Biochemist: The feature that stands out on this target is a histidine lying between two cysteines, in the loop and first helix turn where proteins of this family typically bind metal. The target is a bacterial heavy metal transport/detoxification protein, and the binder is a small helical protein of 94 residues.
Target sequence: MKFSVPEMSCGHCVATIEKAVKSVDPDAEIACDLASKTVEINSGSSASDMNVAIKEAGYDSSLLETA
Starting binder: SRIRELERIIRILDERIREAERALREGEGSEEELYERFMRKQEEIKEEMERLAREFGLKLYLDVPVESAEEVLEMFKHHARVFKRALERERAAQ

Predicted structure:
Amino acid sequence: MKFSVPEMSCGHCVATIEKAVKSVDPDAEIACDLASKTVEINSGSSASDMNVAIKEAGYDSSLLETA
Amino acid sequence: SRIRELERIIRILDERIREAERALREGEGSEEELYERFMRKQEEIKEEMERLAREFGLKLYLDVPVESAEEVLEMFKHHARVFKRALERERAAQ
């Protein structure tokens, strides 16, 4: 699954989003791309749960594709 | 009131954001001096933010490391967004 996170701007943002994703699935694989403002997640958890977790961490997010 | 508490913490965070943006733009100290100043400002409101986060069921991620003054500014912005989202939720519930 892949999300657009336009407010992701720095390493603190990446670390915060990673913690939010890991709170849903500790085994998730995460790739953040600051240039494109995207977060790619490989997880068995739902895209909806991940989207909510990122938004609750203070970042608008949009599902781009299910990976 | 609950809404008033959220409005107050948001106002404080917005002021901290403005101050930090000005200091970075104008070079009002070394990177280390700005980092320490911004982190001290964070510590002044940390307990209030933790209490409000607990009351409203919010996740602030206060244990994420910050390594530069610019990252502390981004941390202020994200905390402000969390509380602003909570405020919008509270106003919509009325």
How far can we trust what follows?

Structural biologist: As far as a model can be trusted: every structure and every outcome here is computed, and none has been checked at the bench. In the starting model, binder loop residues 61 to 66 and the helix after them cover target His12 and its surroundings.

Biochemist: Start with the loop. Binder Tyr61 lies against target Thr16, Lys19, Ala20 and Ala57. What does trial 1, Tyr61 to His, do?

Structural biologist: It is predicted to impair binding, so the starting design remains the running best. The model finds no reliable placement for His61, so its new contacts can't be read. Histidine is smaller and more polar than tyrosine, and probably covers this largely nonpolar patch less well.

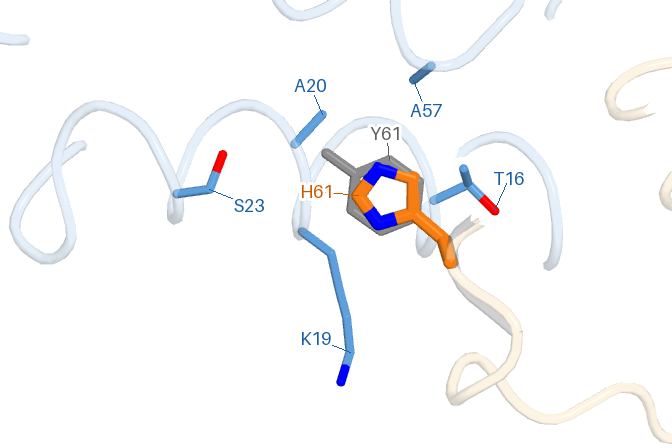
Binder Tyr61 to His beside target Thr16, Lys19, Ala20, Ser23 and Ala57, with the old side chain gray, the new one orange and the target blue. Throughout, dashed lines are the polar contacts of just the one model drawn; a bond that most other predictions lack is treated as absent in the text.

Biochemist: Trial 2 pairs two changes: Pro65 to Gly in the loop, and Glu74 to Asp in the helix. Pro65 only grazes target His12, while Glu74 hydrogen-bonds to Ser9 and touches Cys10.

Structural biologist: Together they make the modelled interaction weaker, and the running best stays put. Neither new residue is placed with confidence. Aspartate keeps the charge but is shorter, so it may not reach Ser9 as well. The pair can't tell us which change does the harm.

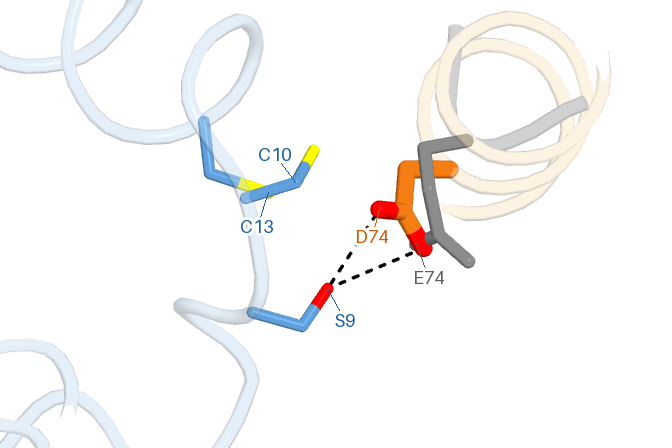
Binder Glu74 to Asp beside target Ser9, Cys10 and Cys13.

Biochemist: Further along that helix, Arg81 forms a salt bridge with target Glu7 and rests on Gly58. Trial 3 is Arg81 to Asp.

Structural biologist: Binding is predicted to suffer, and the change is dropped. The variant's interface is not modelled reliably, but the charge argument is simple: a positive partner for Glu7 becomes a negative one, which likely turns attraction into repulsion.

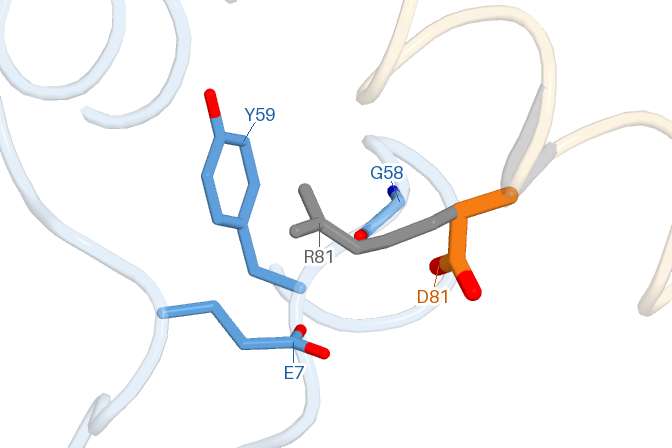
Binder Arg81 to Asp beside target Glu7, Gly58 and Tyr59, with the variant laid onto the earlier design's pose.

Biochemist: Trial 4 joins Val64 to Tyr with Arg85 to Asn. Val64, in the loop, sits on target His12, Ala15 and Lys19; Arg85, in the helix, lies along Lys55.

Structural biologist: The modelled interaction gets weaker, so neither change is carried forward. No dependable contacts emerge for either residue. Tyrosine is much bulkier than valine and may not fit the space beside Ala15, but the loss can't be divided between the two positions.

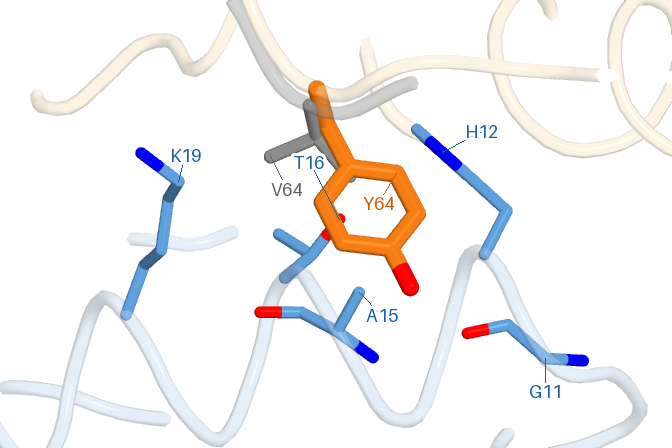
Binder Val64 to Tyr beside target Gly11, His12, Ala15, Thr16 and Lys19, with the variant laid onto the earlier design's pose.

Biochemist: Binder His78, mid-helix, touches target Cys13 and Tyr59 and hydrogen-bonds to Tyr59. Trial 5 is His78 to Phe.

Structural biologist: This one is predicted to impair binding; the starting design is still the running best. Phe78 has no trustworthy position in the model. Its side chain is aromatic but cannot hydrogen-bond, so losing that polar contact is a plausible cause.

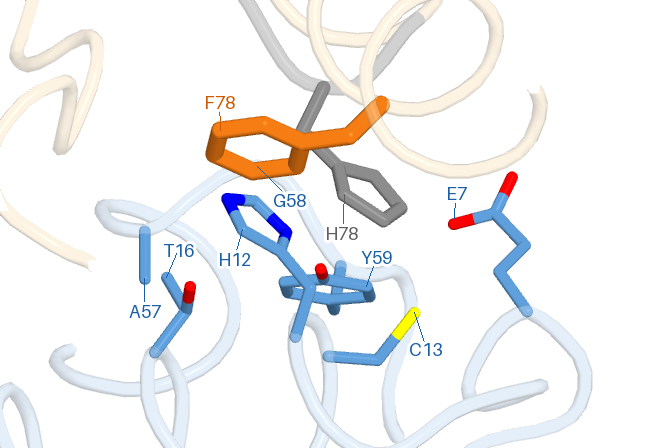
Binder His78 to Phe beside target Glu7, His12, Cys13, Thr16, Ala57, Gly58 and Tyr59.

Biochemist: Back in the loop, Val66 lies against target His12. What about trial 6, Val66 to Pro?

Structural biologist: It is predicted to improve binding, and becomes the running best. Pro66 is also nonpolar and keeps the contact with His12. Two hydrogen bonds appear elsewhere: one from the backbone of binder Val64 to His12, and one from the Arg81 side chain to the backbone of Gly58. Those additions may account for the gain.

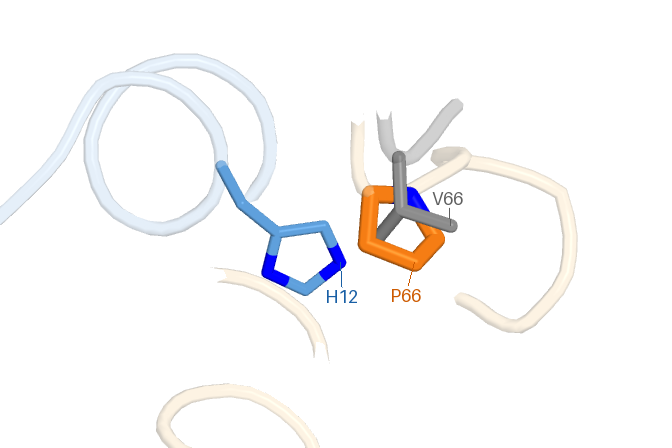
Binder Val66 to Pro beside target His12.

Biochemist: With Pro66 in place, trial 7 is Met75 to Arg. Met75 is a helix residue resting on that same His12.

Structural biologist: The modelled interaction gets much weaker, and the Pro66 design holds its place. Arg75 can't be positioned confidently. Methionine offers a flexible, uncharged surface; a positive charge is probably a poor substitute there.

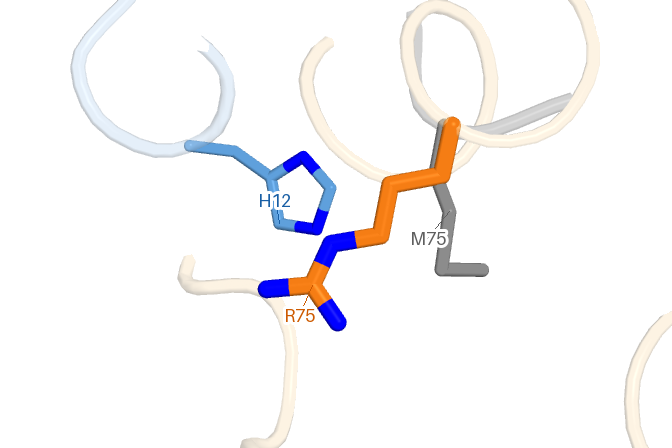
Binder Met75 to Arg beside target His12, with the variant laid onto the earlier design's pose.

Biochemist: Trial 8 again has two changes, Gln42 to His in the second helix and Glu70 to Tyr at the start of the third. Neither original residue has a steady contact with the target.

Structural biologist: The pair is predicted to improve binding, so both changes join Pro66 in the running best. His42 still has no lasting contact, while Tyr70 now lies against target Cys10. An aromatic ring covering Cys10 is a reasonable explanation, but the two changes were never separated.

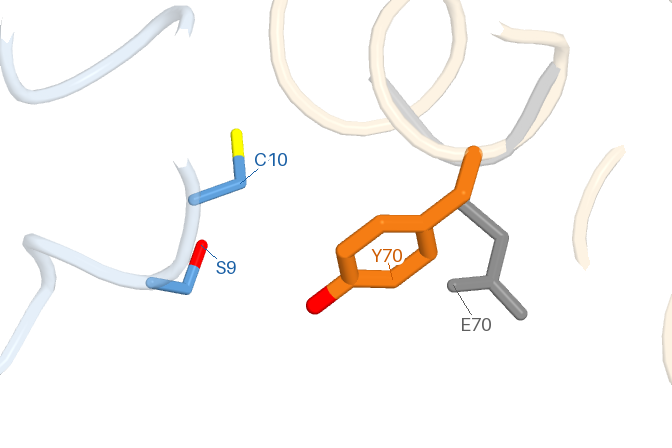
Binder Glu70 to Tyr beside target Ser9 and Cys10.

Biochemist: Trial 9 puts Val64 to Ile together with Met75 to Gln, so both residues touching His12 change at once.

Structural biologist: The modelled interaction gets weaker, and both are set aside. Ile64 keeps the backbone hydrogen bond to His12 and all of valine's contacts, and adds Thr16. Gln75 still touches His12, though binder Asp63 no longer packs against Lys19. Glutamine's greater polarity may suit His12 less well than methionine, but the pair leaves that open.

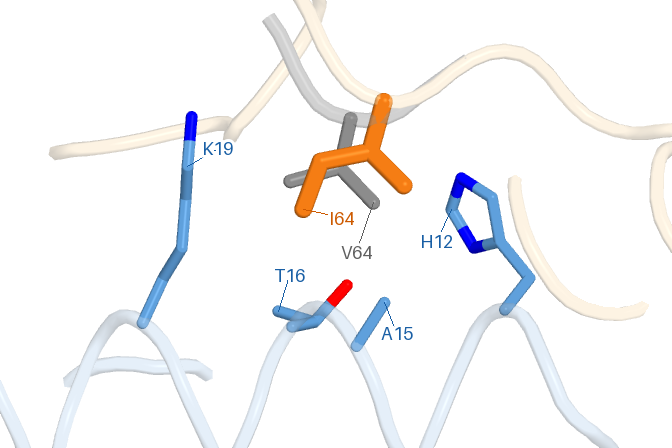
Binder Val64 to Ile beside target His12, Ala15, Thr16 and Lys19.

Biochemist: In the current model, His78 hydrogen-bonds to the backbone of target Ala57 and rests on Tyr59. Trial 10 is His78 to Tyr.

Structural biologist: It is predicted to impair binding, even though it touches more of the target. Tyr78 reaches His12, Thr16, Gly58 and Tyr59 and hydrogen-bonds to Thr16, and binder Val82 gains contact with Ala57. The bond to the Ala57 backbone disappears, however, as does Asp63's packing on Lys19. The larger ring may cost more than its extra contacts return. The running best is unchanged.

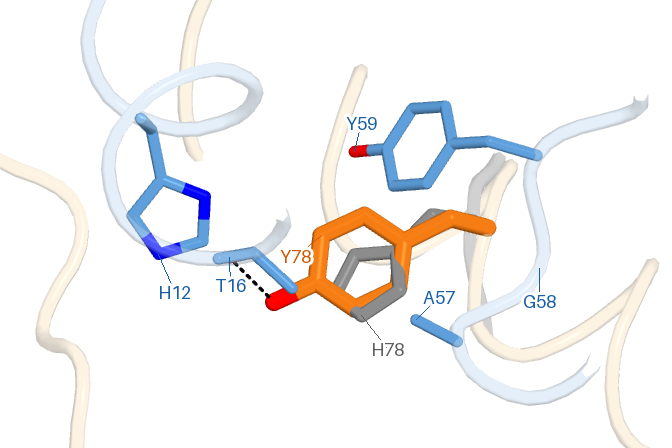
Binder His78 to Tyr beside target His12, Thr16, Ala57, Gly58 and Tyr59.

Biochemist: Trial 11 changes two acids: Asp63 to Gly and Glu71 to Asp. Asp63, in the loop, has a salt bridge to target Lys19; Glu71, in the helix, lies on Cys10 and His12.

Structural biologist: Binding is predicted to suffer badly, so both acids stay as they were. Neither replacement is placed reliably. Glycine removes the charge facing Lys19, a likely contributor, though how much the shorter Asp71 adds is unknown.

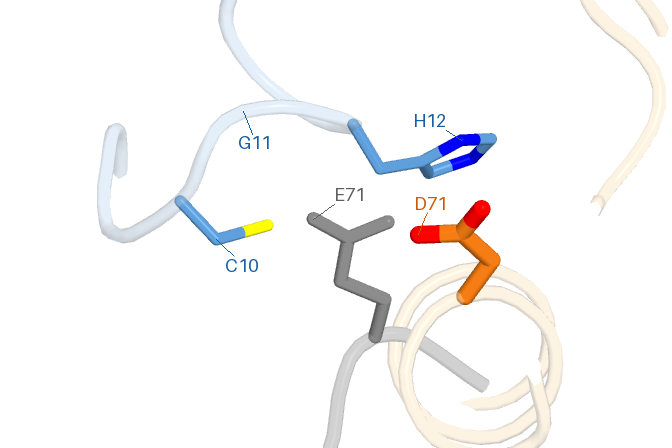
Binder Glu71 to Asp beside target Cys10, Gly11 and His12.

Biochemist: Trial 12 takes the loop position alone: Asp63 to Asn.

Structural biologist: The modelled interaction gets weaker, and Asp63 is kept. Asn63 still packs against Lys19, but the salt bridge is gone. Since the two side chains are nearly the same size, the missing negative charge is the likeliest reason.

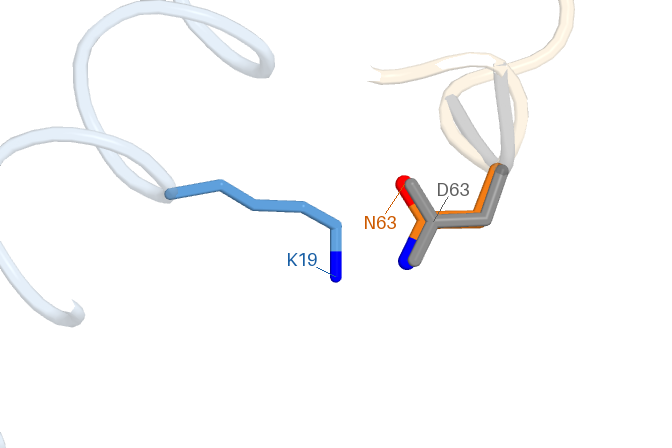
Binder Asp63 to Asn beside target Lys19.

Biochemist: Trial 13 combines Gly29 to Glu, in a loop away from the target, with Tyr70 to Phe.

Structural biologist: Predicted binding is about the same, so the running best isn't replaced. Glu29 makes no lasting contact, and Phe70 still covers Cys10. Val82 gains contact with Ala57 while Asp63 loses its packing on Lys19. Tyrosine's hydroxyl seems to matter little here, unless the partner change is hiding an effect.

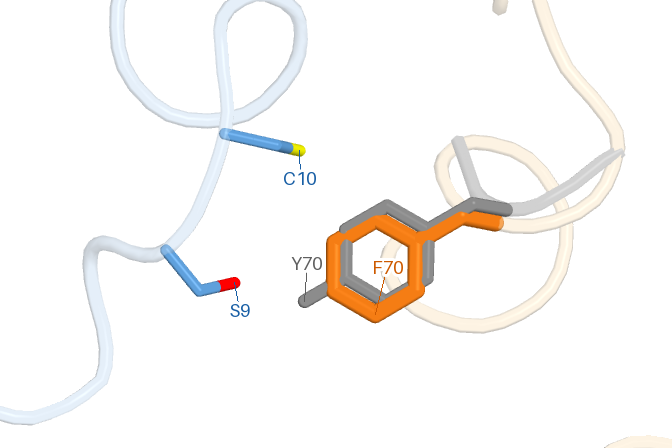
Binder Tyr70 to Phe beside target Ser9 and Cys10.

Biochemist: Trial 14 has Pro65 to Ala alongside Met75 to Arg, this time with Tyr70 present.

Structural biologist: The pair is predicted to impair binding, and is not adopted. Ala65 grazes His12 much as proline did, and Arg75 is now seen resting on His12. Contact alone is evidently not enough; arginine's charge again looks like a poor match, though alanine's share can't be excluded.

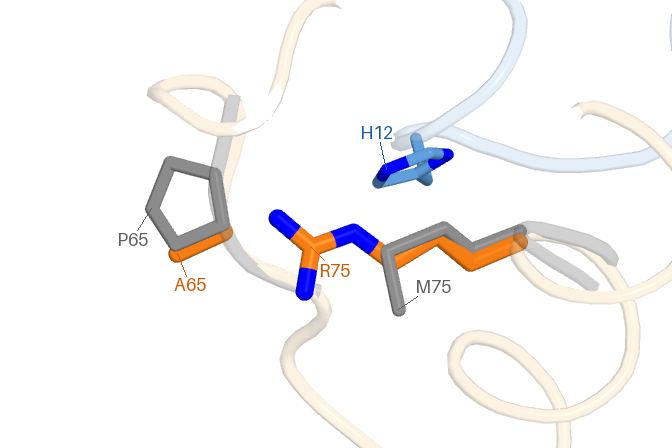
Binder Met75 to Arg and Pro65 to Ala beside target His12.

Biochemist: Lys59 sits in the loop at the edge of the site, just brushing target Ser23 and Glu56. Trial 15 is Lys59 to Val.

Structural biologist: The modelled interaction is essentially unchanged, so lysine stays. Val59 only brushes Glu56. Elsewhere Val82 picks up Ala57 and Asp63 stops packing on Lys19. With so little contact to begin with, losing the lysine charge probably costs little.

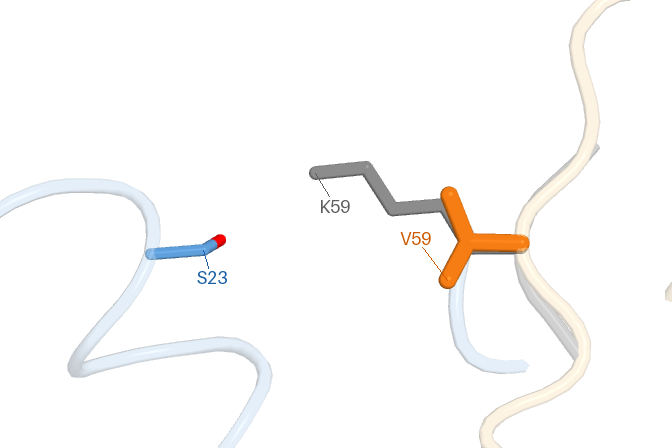
Binder Lys59 to Val beside target Ser23.

Biochemist: Trial 16 returns to the mid-helix histidine with His78 to Gln.

Structural biologist: This is predicted to improve binding by a large margin, and it becomes the running best. Gln78 keeps both of histidine's contacts: the hydrogen bond to the Ala57 backbone and the packing on Tyr59. Glutamine is polar without being aromatic, which may suit the spot, but unchanged contacts don't explain so large a gain.

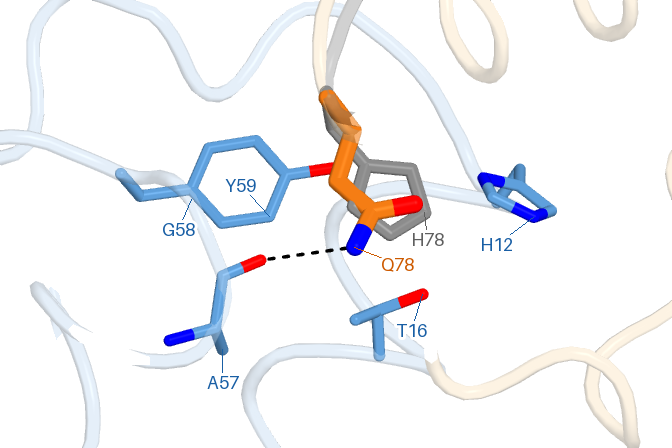
Binder His78 to Gln beside target His12, Thr16, Ala57, Gly58 and Tyr59.

Biochemist: So which design finishes on top, and what does it carry?

Structural biologist: The one from that last trial, with Gln42 to His, Val66 to Pro, Glu70 to Tyr and His78 to Gln. Its modelled interaction is much stronger than the starting design's.
Final binder: SRIRELERIIRILDERIREAERALREGEGSEEELYERFMRKHEEIKEEMERLAREFGLKLYLDVPPESAYEVLEMFKQHARVFKRALERERAAQ

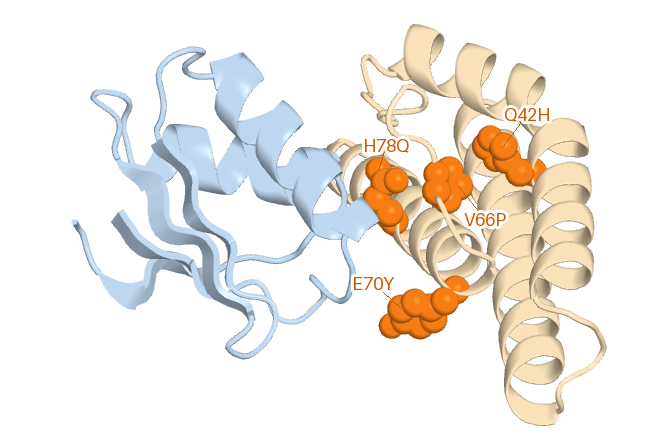
The whole final complex, target pale blue and binder pale orange, with the side chains that differ from the start as orange spheres.

Biochemist: What, then, does this target want from a binder?

Structural biologist: Around target His12, the predictions favor compact nonpolar loop residues, with proline at 66 and valine kept at 64, plus an uncharged methionine at 75. Arginine at 75 does poorly both alone and in a pair. Isoleucine and tyrosine at 64 were tried only alongside other changes, so valine's advantage is less certain.

Charges should match their partners: a negative residue at 63 for Lys19, where even neutral asparagine falls short, and a positive one at 81 for Glu7. Keeping glutamate at 71 and 74 is the cautious choice, since aspartate was tested there only in pairs.

An aromatic residue at 70 appears to suit Cys10, with or without a hydroxyl, and tyrosine at 61 is favored over histidine against Thr16, Lys19 and the alanines. At 78, the predictions favor glutamine, which bonds to the Ala57 backbone, over histidine, phenylalanine or tyrosine. What to avoid is a reversed or missing charge opposite Glu7 or Lys19, a positive charge on His12, and the assumption that more contacts always mean tighter predicted binding.